Side-chain changes in a minibinder against UPF0235 protein A2Z13_02755

The target was the bacterial UPF0235 protein A2Z13_02755. Its binding site lay across several strands and their adjoining loops, and the starting design was a helical minibinder of 65 residues.

Target sequence: MTGTSAAFSVRVLPRSAREEVAGIAGDAVRIRLKAPAVENRANEALVRFLSRALGVPCGQVELLAGQRTRHKVVRIHGMSREEIFRRLGLEQPPDQAASLR

Starting binder sequence: SLTVGQIVSKMLEGIEEGDERKVLHHFGMLQRRYRNSRDRGMKAFTLEMPPIMRPLVINFLEAMR

The two are predicted to dock like this:
């Protein structure tokens, strides 16, 4: 019954013309959002964006940390990290993840 | 006492503020929590955070030079 979940870091790029995944900058998935960098608006926009991009209900997107900052840590329930990155159009992390095991 | 989520949030605040002391202080707390949890078989969330946060701290420290 325990479902798969994965967490990863995000860097929010606020006040963008459109909402999109803007690649990985070494250590974080960069995500452009239209919302300003105001705590609640950015958080709500991020959750909705990831829900749509991954095809999961908003309730499966959990903001673990960084509620008041542009760097955030999120968890997706019901999906592996590999599948998350695939659906976001990102290459899987290289050997760096393996070195932390 | 802070939860793991609160520790990570304080680190992220320090990164945004450029406050190296705050970042390193809370990263030390996170690493101690990780070590204790690994030895005692505690929550997956606690074990997951240092690998996620370490690259962010490294990048932050490099930018501060």
């Amino acid at each position: 019954m325990t479902g798969t979940s994965a967490a990863f870091s995000v860097r929010v790029l606020p006040r963008s013309a459109r909402e999109e995944v803007a690649g990985i900058a070494g250590d974080a998935v960069r995500i452009r959002l239209k919302a300003p960098a105001v705590e609640n608006r950015a958080n709500e926009a991020l959750v909705r964006f990831l829900s749509r991009a991954l095809g999961v209900p908003c309730g499966q997107v959990e903001l673990l940390a960084g509620q008041r900052t542009r760097h955030k840590v999120v968890r997706i329930h019901g999906m592996s990290r590999e599948e998350i990155f695939r659906r976001l159009g990102l290459e899987q992390p290289p050997d760096q993840a393996a070195s932390l095991r | 006492s802070l939860t793991v989520g609160q520790i990570v949030s304080k680190m992220l605040e320090g990164i945004e503020e450029g406050d190296e002391r705050k970042v390193l202080h809370h990263f030390g707390m996170l690493q101690r929590r990780y070590r204790n949890s690994r030895d005692r078989g505690m929550k997956a969330f606690t074990l997951e955070m240092p690998p996620i946060m370490r690259p962010l701290v490294i990048n932050f420290l490099e930018a501060m030079r």

On the binder's first helix, V8 and L12 rested against target A65, with L12 also reaching H71, and S9 hydrogen-bonded to the backbone of target G66. Binder E13 and E16 lay against target T69, and E16 formed a backbone hydrogen bond and a salt bridge with target R70.

On the third helix, binder F45, M49, I52 and L56 met target L64, V73, A7 and S9, respectively. Binder E48 hydrogen-bonded to the backbone of target A7 and paired with R75, while binder P51 and R54 touched target L100 and binder P55 touched target D27. All structures and outcomes described here were computed rather than measured. Each mutant was compared with the parent sequence, meaning the best design up to that point.

The first mutant, L12F with L56N, was predicted to bind far more loosely than the parent sequence. Binder L12 had fitted against target A65 and H71, and L56 against target S9, but the mutant could not be placed reliably. The ring may have been too bulky, or asparagine too polar to replace leucine; the two effects were not separated.

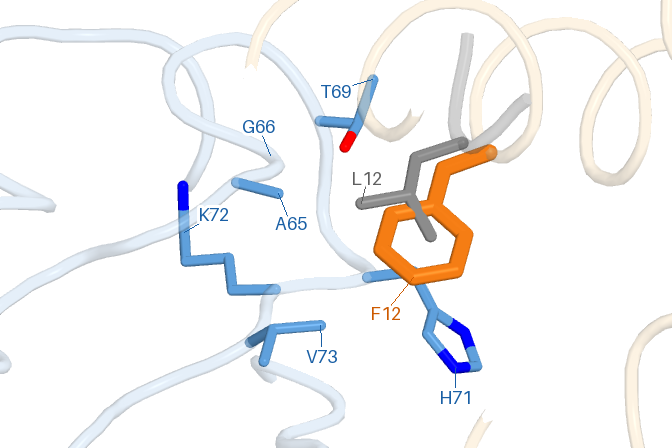
L12F near target A65, H71 and K72, with the old side chain in gray, the new one in orange and target residues in blue. The close-ups each come from a single predicted structure, whose polar contacts are dashed; the discussion ignores those that don't recur across predictions.

Binding was modelled for L12H with E13D, which hurt it greatly. The original side chains had covered target A65, H71 and T69, whereas the mutant had no dependable bound arrangement. Histidine is more polar than leucine and aspartate is shorter than glutamate, so either could have spoiled the fit of the first helix.

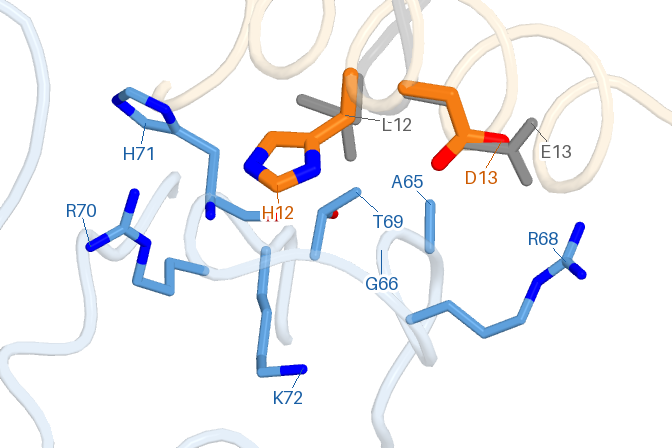
L12H and E13D laid onto the earlier pose, near target A65, T69 and H71.

The mutant carrying S9H and F45Y had lower predicted affinity than the parent sequence. Its placement was uncertain, leaving the fate of the hydrogen bond to target G66 and the packing against target L64 unknown. Both changes added bulk, which may have crowded the interface.

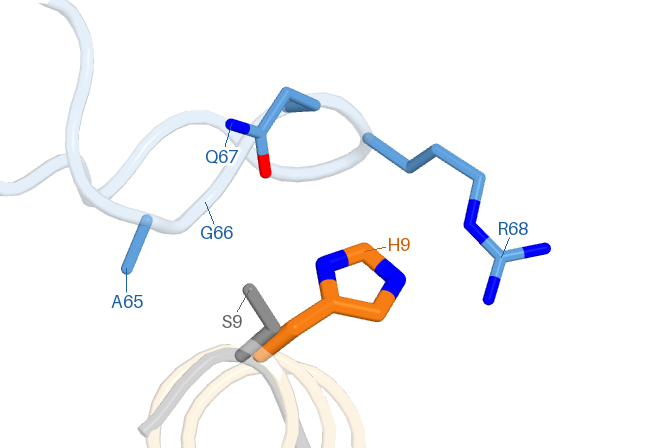
S9H laid onto the earlier pose, beside target A65, G66, Q67 and R68.

With F45P, binding was expected to be tighter than in the parent sequence, and the change was kept. Phenylalanine had lain against target L64, while proline only grazed target R75. Binder M49 now reached L64, and binder P51 lost its contact with target L100. The aromatic ring thus appeared dispensable, and its removal may have let the third helix settle differently against the strands.

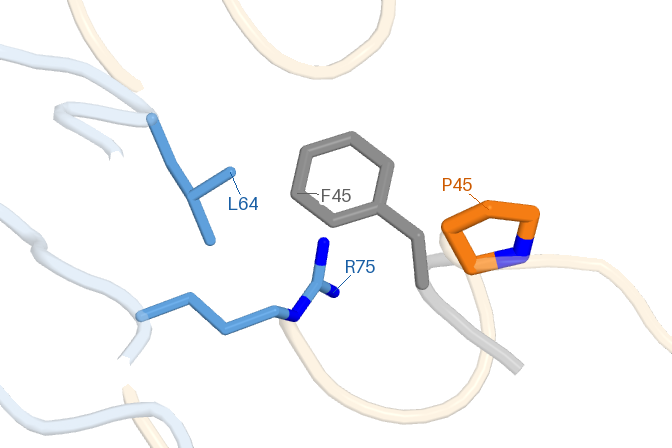
F45P beside target L64 and R75.

Binding was next evaluated for E16D with S37A, which was predicted to weaken it. Like the glutamate, binder D16 touched target T69 and bonded to the backbone of R70, and it added a hydrogen bond to H71. Binder position 37 had no lasting target contact in either form. The contacts did not explain the decline, but an added hydrogen bond evidently did not guarantee a gain.

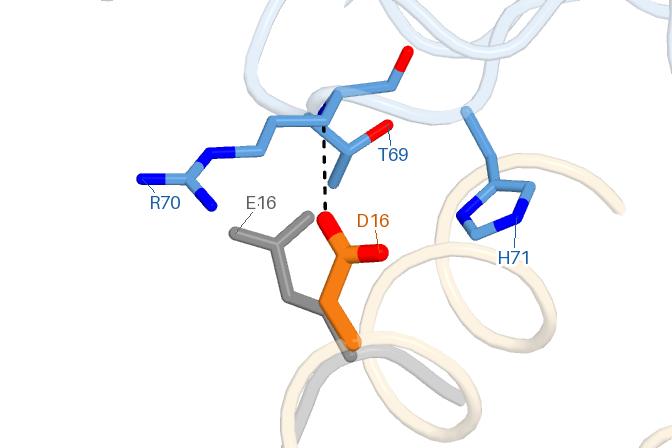
E16D beside target T69, R70 and H71.

For E16D with M53L, computed affinity was far lower than that of the parent sequence. Binder E16 had engaged target T69 and R70, and M53 had brushed target V73; no reliable complex emerged after the changes. A branched leucine may have fitted poorly where flexible methionine had been, although its effect was not isolated.

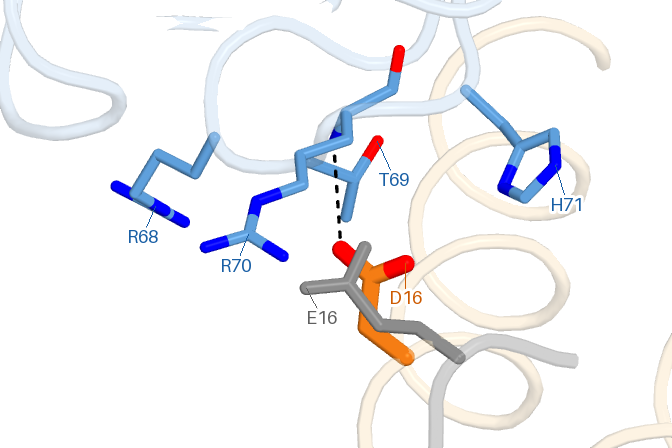
E16D near target R68, T69, R70 and H71.

The G5E and V23T mutant was predicted to bind much more loosely than the parent sequence. Binder G5 had lightly touched target L64 and A65, while V23, on the second helix, had no persistent target contact. The mutant's position on the target was unresolved. Polar threonine might have disturbed the binder's own packing, but the contacts could not assign a cause.

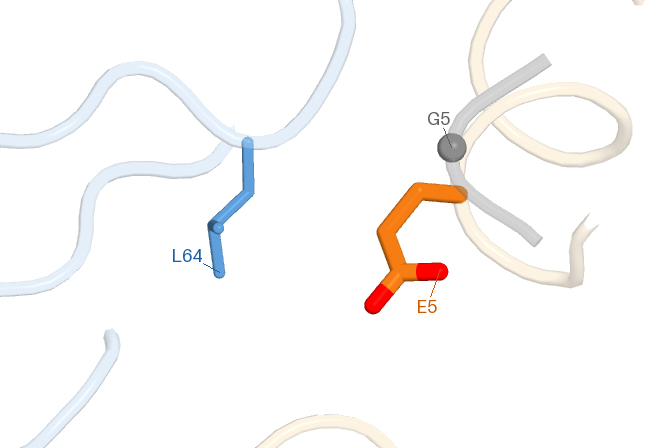
G5E beside target L64.

Pairing E16D with P51N hurt modelled binding. Binder D16 retained the hydrogen bond to the backbone of target R70 but no longer lay against T69, consistent with its shorter reach. Neither proline nor asparagine at binder position 51 made steady contact with the target.

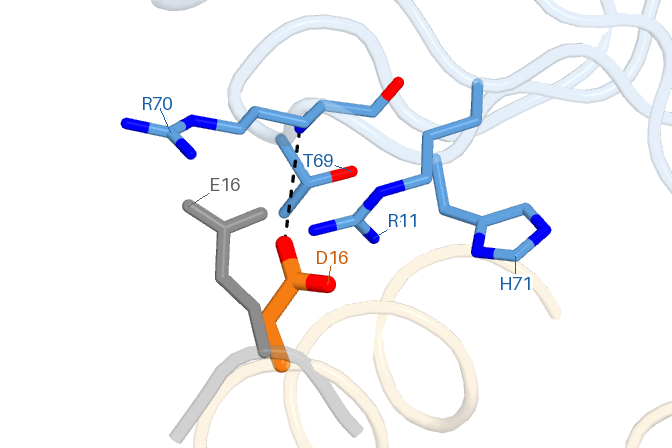
E16D with target R11, T69, R70 and H71.

The mutant combining G5E and E16D had much lower predicted affinity than the parent sequence. Binder E5 only skimmed target L64, where glycine had skimmed both L64 and A65. Binder D16 kept the contacts with target T69 and R70 and bonded to H71, but binder S9 lost its hydrogen bond to target G66. Changing both ends of the first helix may have altered how it sat.

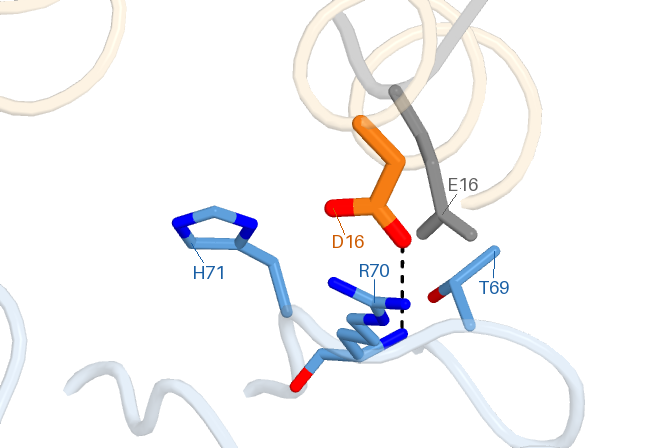
E16D against target T69, R70 and H71.

G5E with P51N was expected to bind more tightly than the parent sequence, and both changes were carried forward alongside F45P. Binder E5 now packed against target L64, presumably through the nonpolar stem of its side chain, while position 51 still had no steady partner. That packing was a plausible source of the gain, although G5E was never tested alone and had fared badly in other pairings.

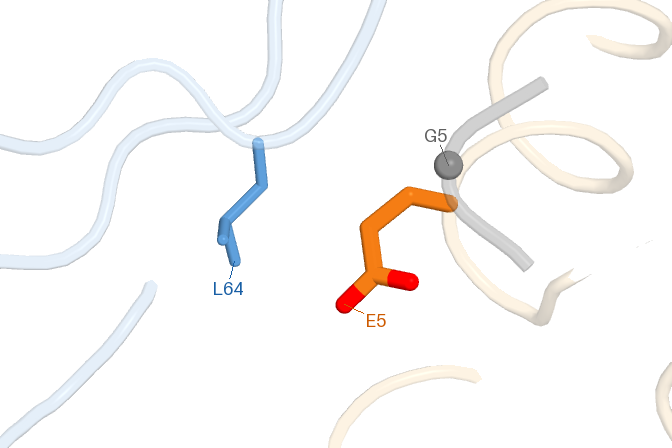
G5E next to target L64.

Binding was computed for M49I with I52T, which harmed it severely. Binder M49 had covered target L64 and V73, and I52 had covered target A7, F8 and V73. The mutant found no convincing position. This largely nonpolar patch probably suited the reach of methionine and the hydrophobic bulk of isoleucine better than the shorter or more polar replacements.

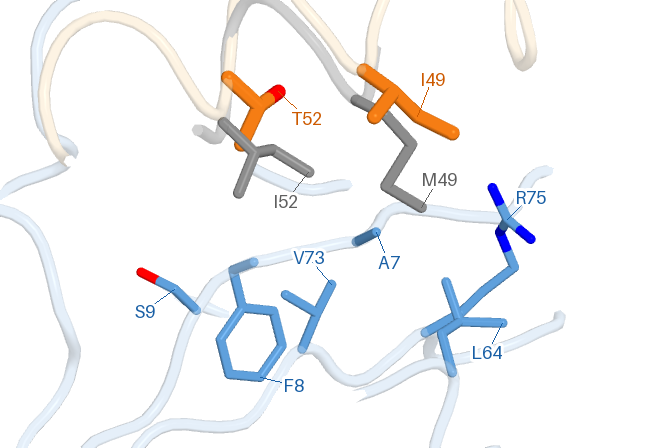
M49I and I52T laid onto the earlier pose, near target A7, F8, L64 and V73.

E16D alone gave lower predicted affinity than the parent sequence. The aspartate preserved the contacts with target T69 and R70 and added the hydrogen bond to H71. With no accompanying change, the loss could be assigned to shortening this side chain. Glutamate may have reached the loop with less strain, though the contacts alone did not show this.

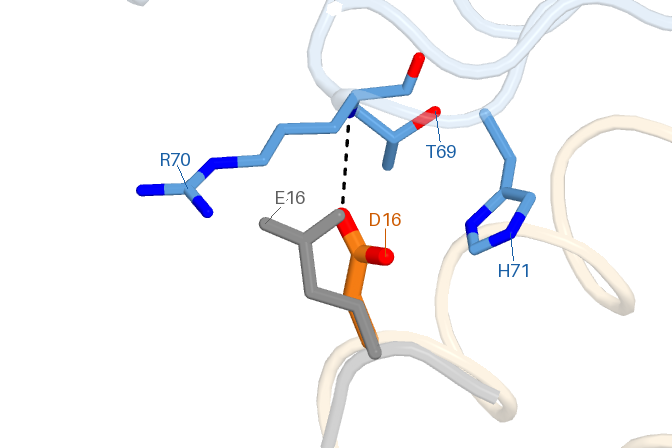
E16D alongside target T69, R70 and H71.

The E16H and I52V mutant was predicted to bind far more loosely than the parent sequence. The binder took a different pose, in which H16 had given up target T69 and R70, and V52 had given up target A7, F8 and V73. Neither found a steady new partner. Removing the acid and trimming the hydrophobic side chain may have weakened the hold of both helices at once.

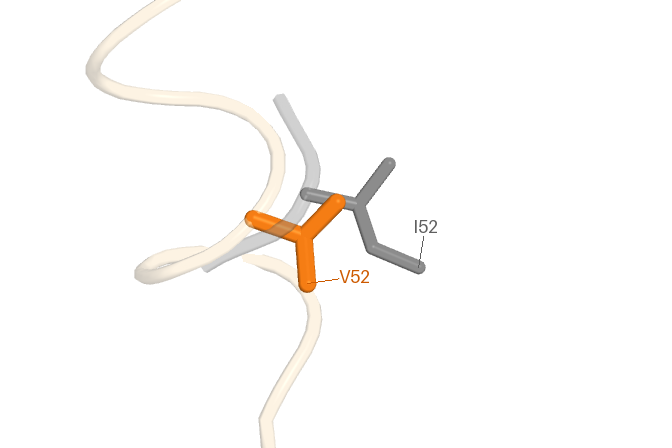
I52V with the old binder laid onto the new pose and no target residue near enough to be drawn.

Binding was modelled for L12S, which by itself did great harm. Leucine had nestled against target A65, H71 and K72; serine kept only A65 and hydrogen-bonded to target Q67. The binder shifted, and its V8, S9 and E16 lost contacts with target A65, G66 and T69. A new salt bridge from binder E5 to target R75 did not compensate, nor did packing of binder M53 and L56 against target V73 and A65. Together with the phenylalanine and histidine mutants, this suggested that leucine's size and aliphatic shape held the helix in register.

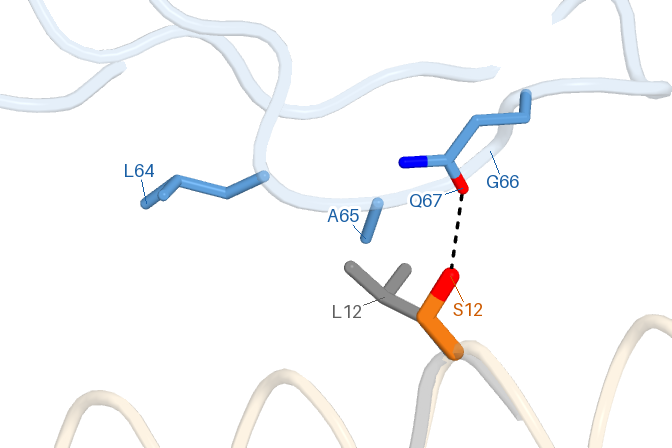
L12S with the old binder laid onto the new pose, near target L64, A65, G66 and Q67.

The mutant carrying E5I and S37A had higher predicted affinity and became the parent sequence. Binder I5 lay against target L64 as glutamate had, and position 37 still made no regular target contact. The gain came despite the loss of contacts from binder V8 and S9 to target A65 and G66. Isoleucine offers leucine a more hydrophobic partner and alanine favors helices, so either change could have contributed.

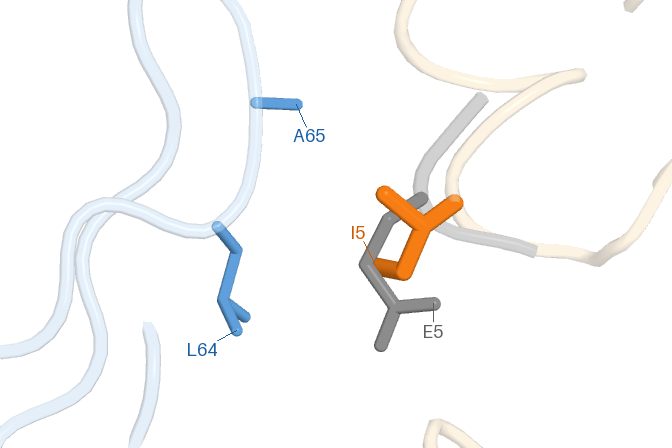
E5I beside target L64 and A65.

M11I with P50L was expected to bind more tightly than the parent sequence, and both changes were retained. Neither binder position had a sustained target contact before or after, so contacts did not explain the result. Replacing proline may have regularized the third helix, or the changes may have improved packing within the binder.

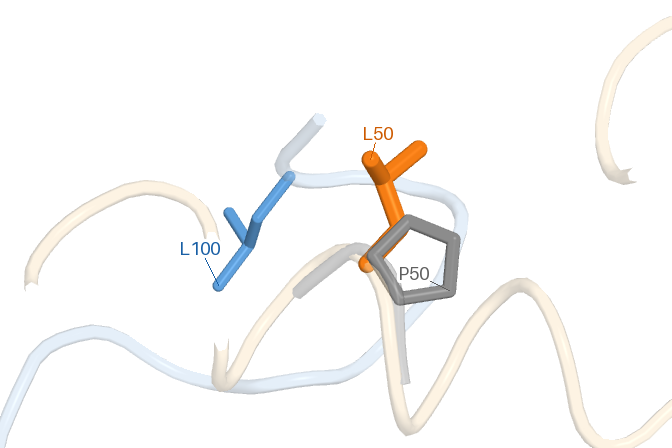
P50L with target L100.

Binding was evaluated for L47F with E48W, which was predicted to impair it greatly. Binder position 47 had no steady target partner in either form. W48 lay against target A7 and L64 but lacked glutamate's hydrogen bond to the A7 backbone and its salt bridge with target R75. Binder V8 regained target A65, while binder L12 lost target K72. Added nonpolar contact probably could not replace the polar anchoring, although L47F may have shared the blame.

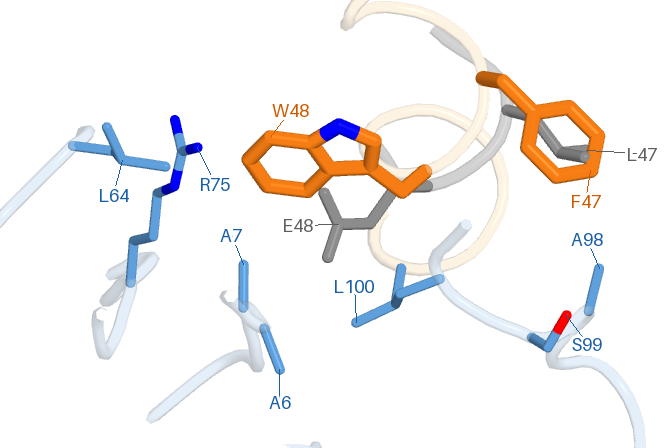
L47F and E48W near target A7, L64, R75 and L100.

The best design overall was therefore the one produced by M11I and P50L. It differed from the start by G5I (by way of glutamate), M11I, S37A, F45P, P50L and P51N. It was predicted to bind far better than the starting design, and its interface was modelled with confidence.

Final binder sequence: SLTVIQIVSKILEGIEEGDERKVLHHFGMLQRRYRNARDRGMKAPTLEMLNIMRPLVINFLEAMR

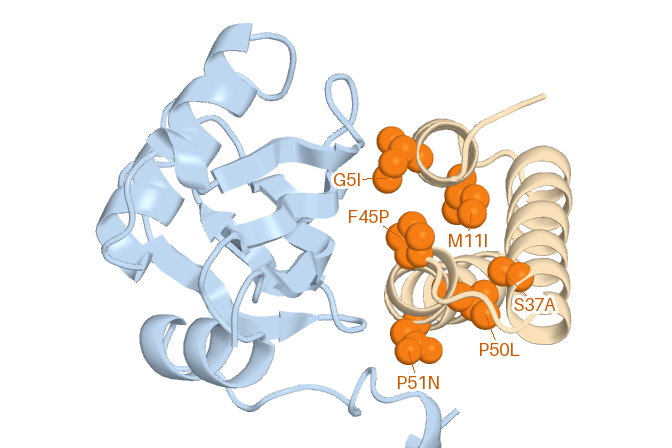
The final complex, with the target in pale blue, the binder in pale orange and side chains that differ from the start as orange spheres.

The predictions favored a binder with aliphatic side chains over the target's strands and glutamates at their margins. On the first helix, this meant leucine at position 12 against target A65, H71 and K72, and glutamate at 16 to touch T69 and engage both the backbone and the charge of R70. Isoleucine at binder position 5 appeared to suit target L64. On the third helix, they favored E48 for target R75 and the A7 backbone, M49 for target V73, and I52 for target A7, F8, S9 and V73, although this evidence came from paired changes. Binder L56 added contact with target S9 and H71, and binder N51, P55 and N59 met the target's loops at Q96, D27 and G26.

At binder position 45, the predictions preferred compact proline to phenylalanine. They argued directly against serine at 12 and aspartate at 16 and, less directly, against rings at 12, 16 or 48 and shorter or more polar side chains at 49, 52 and 56.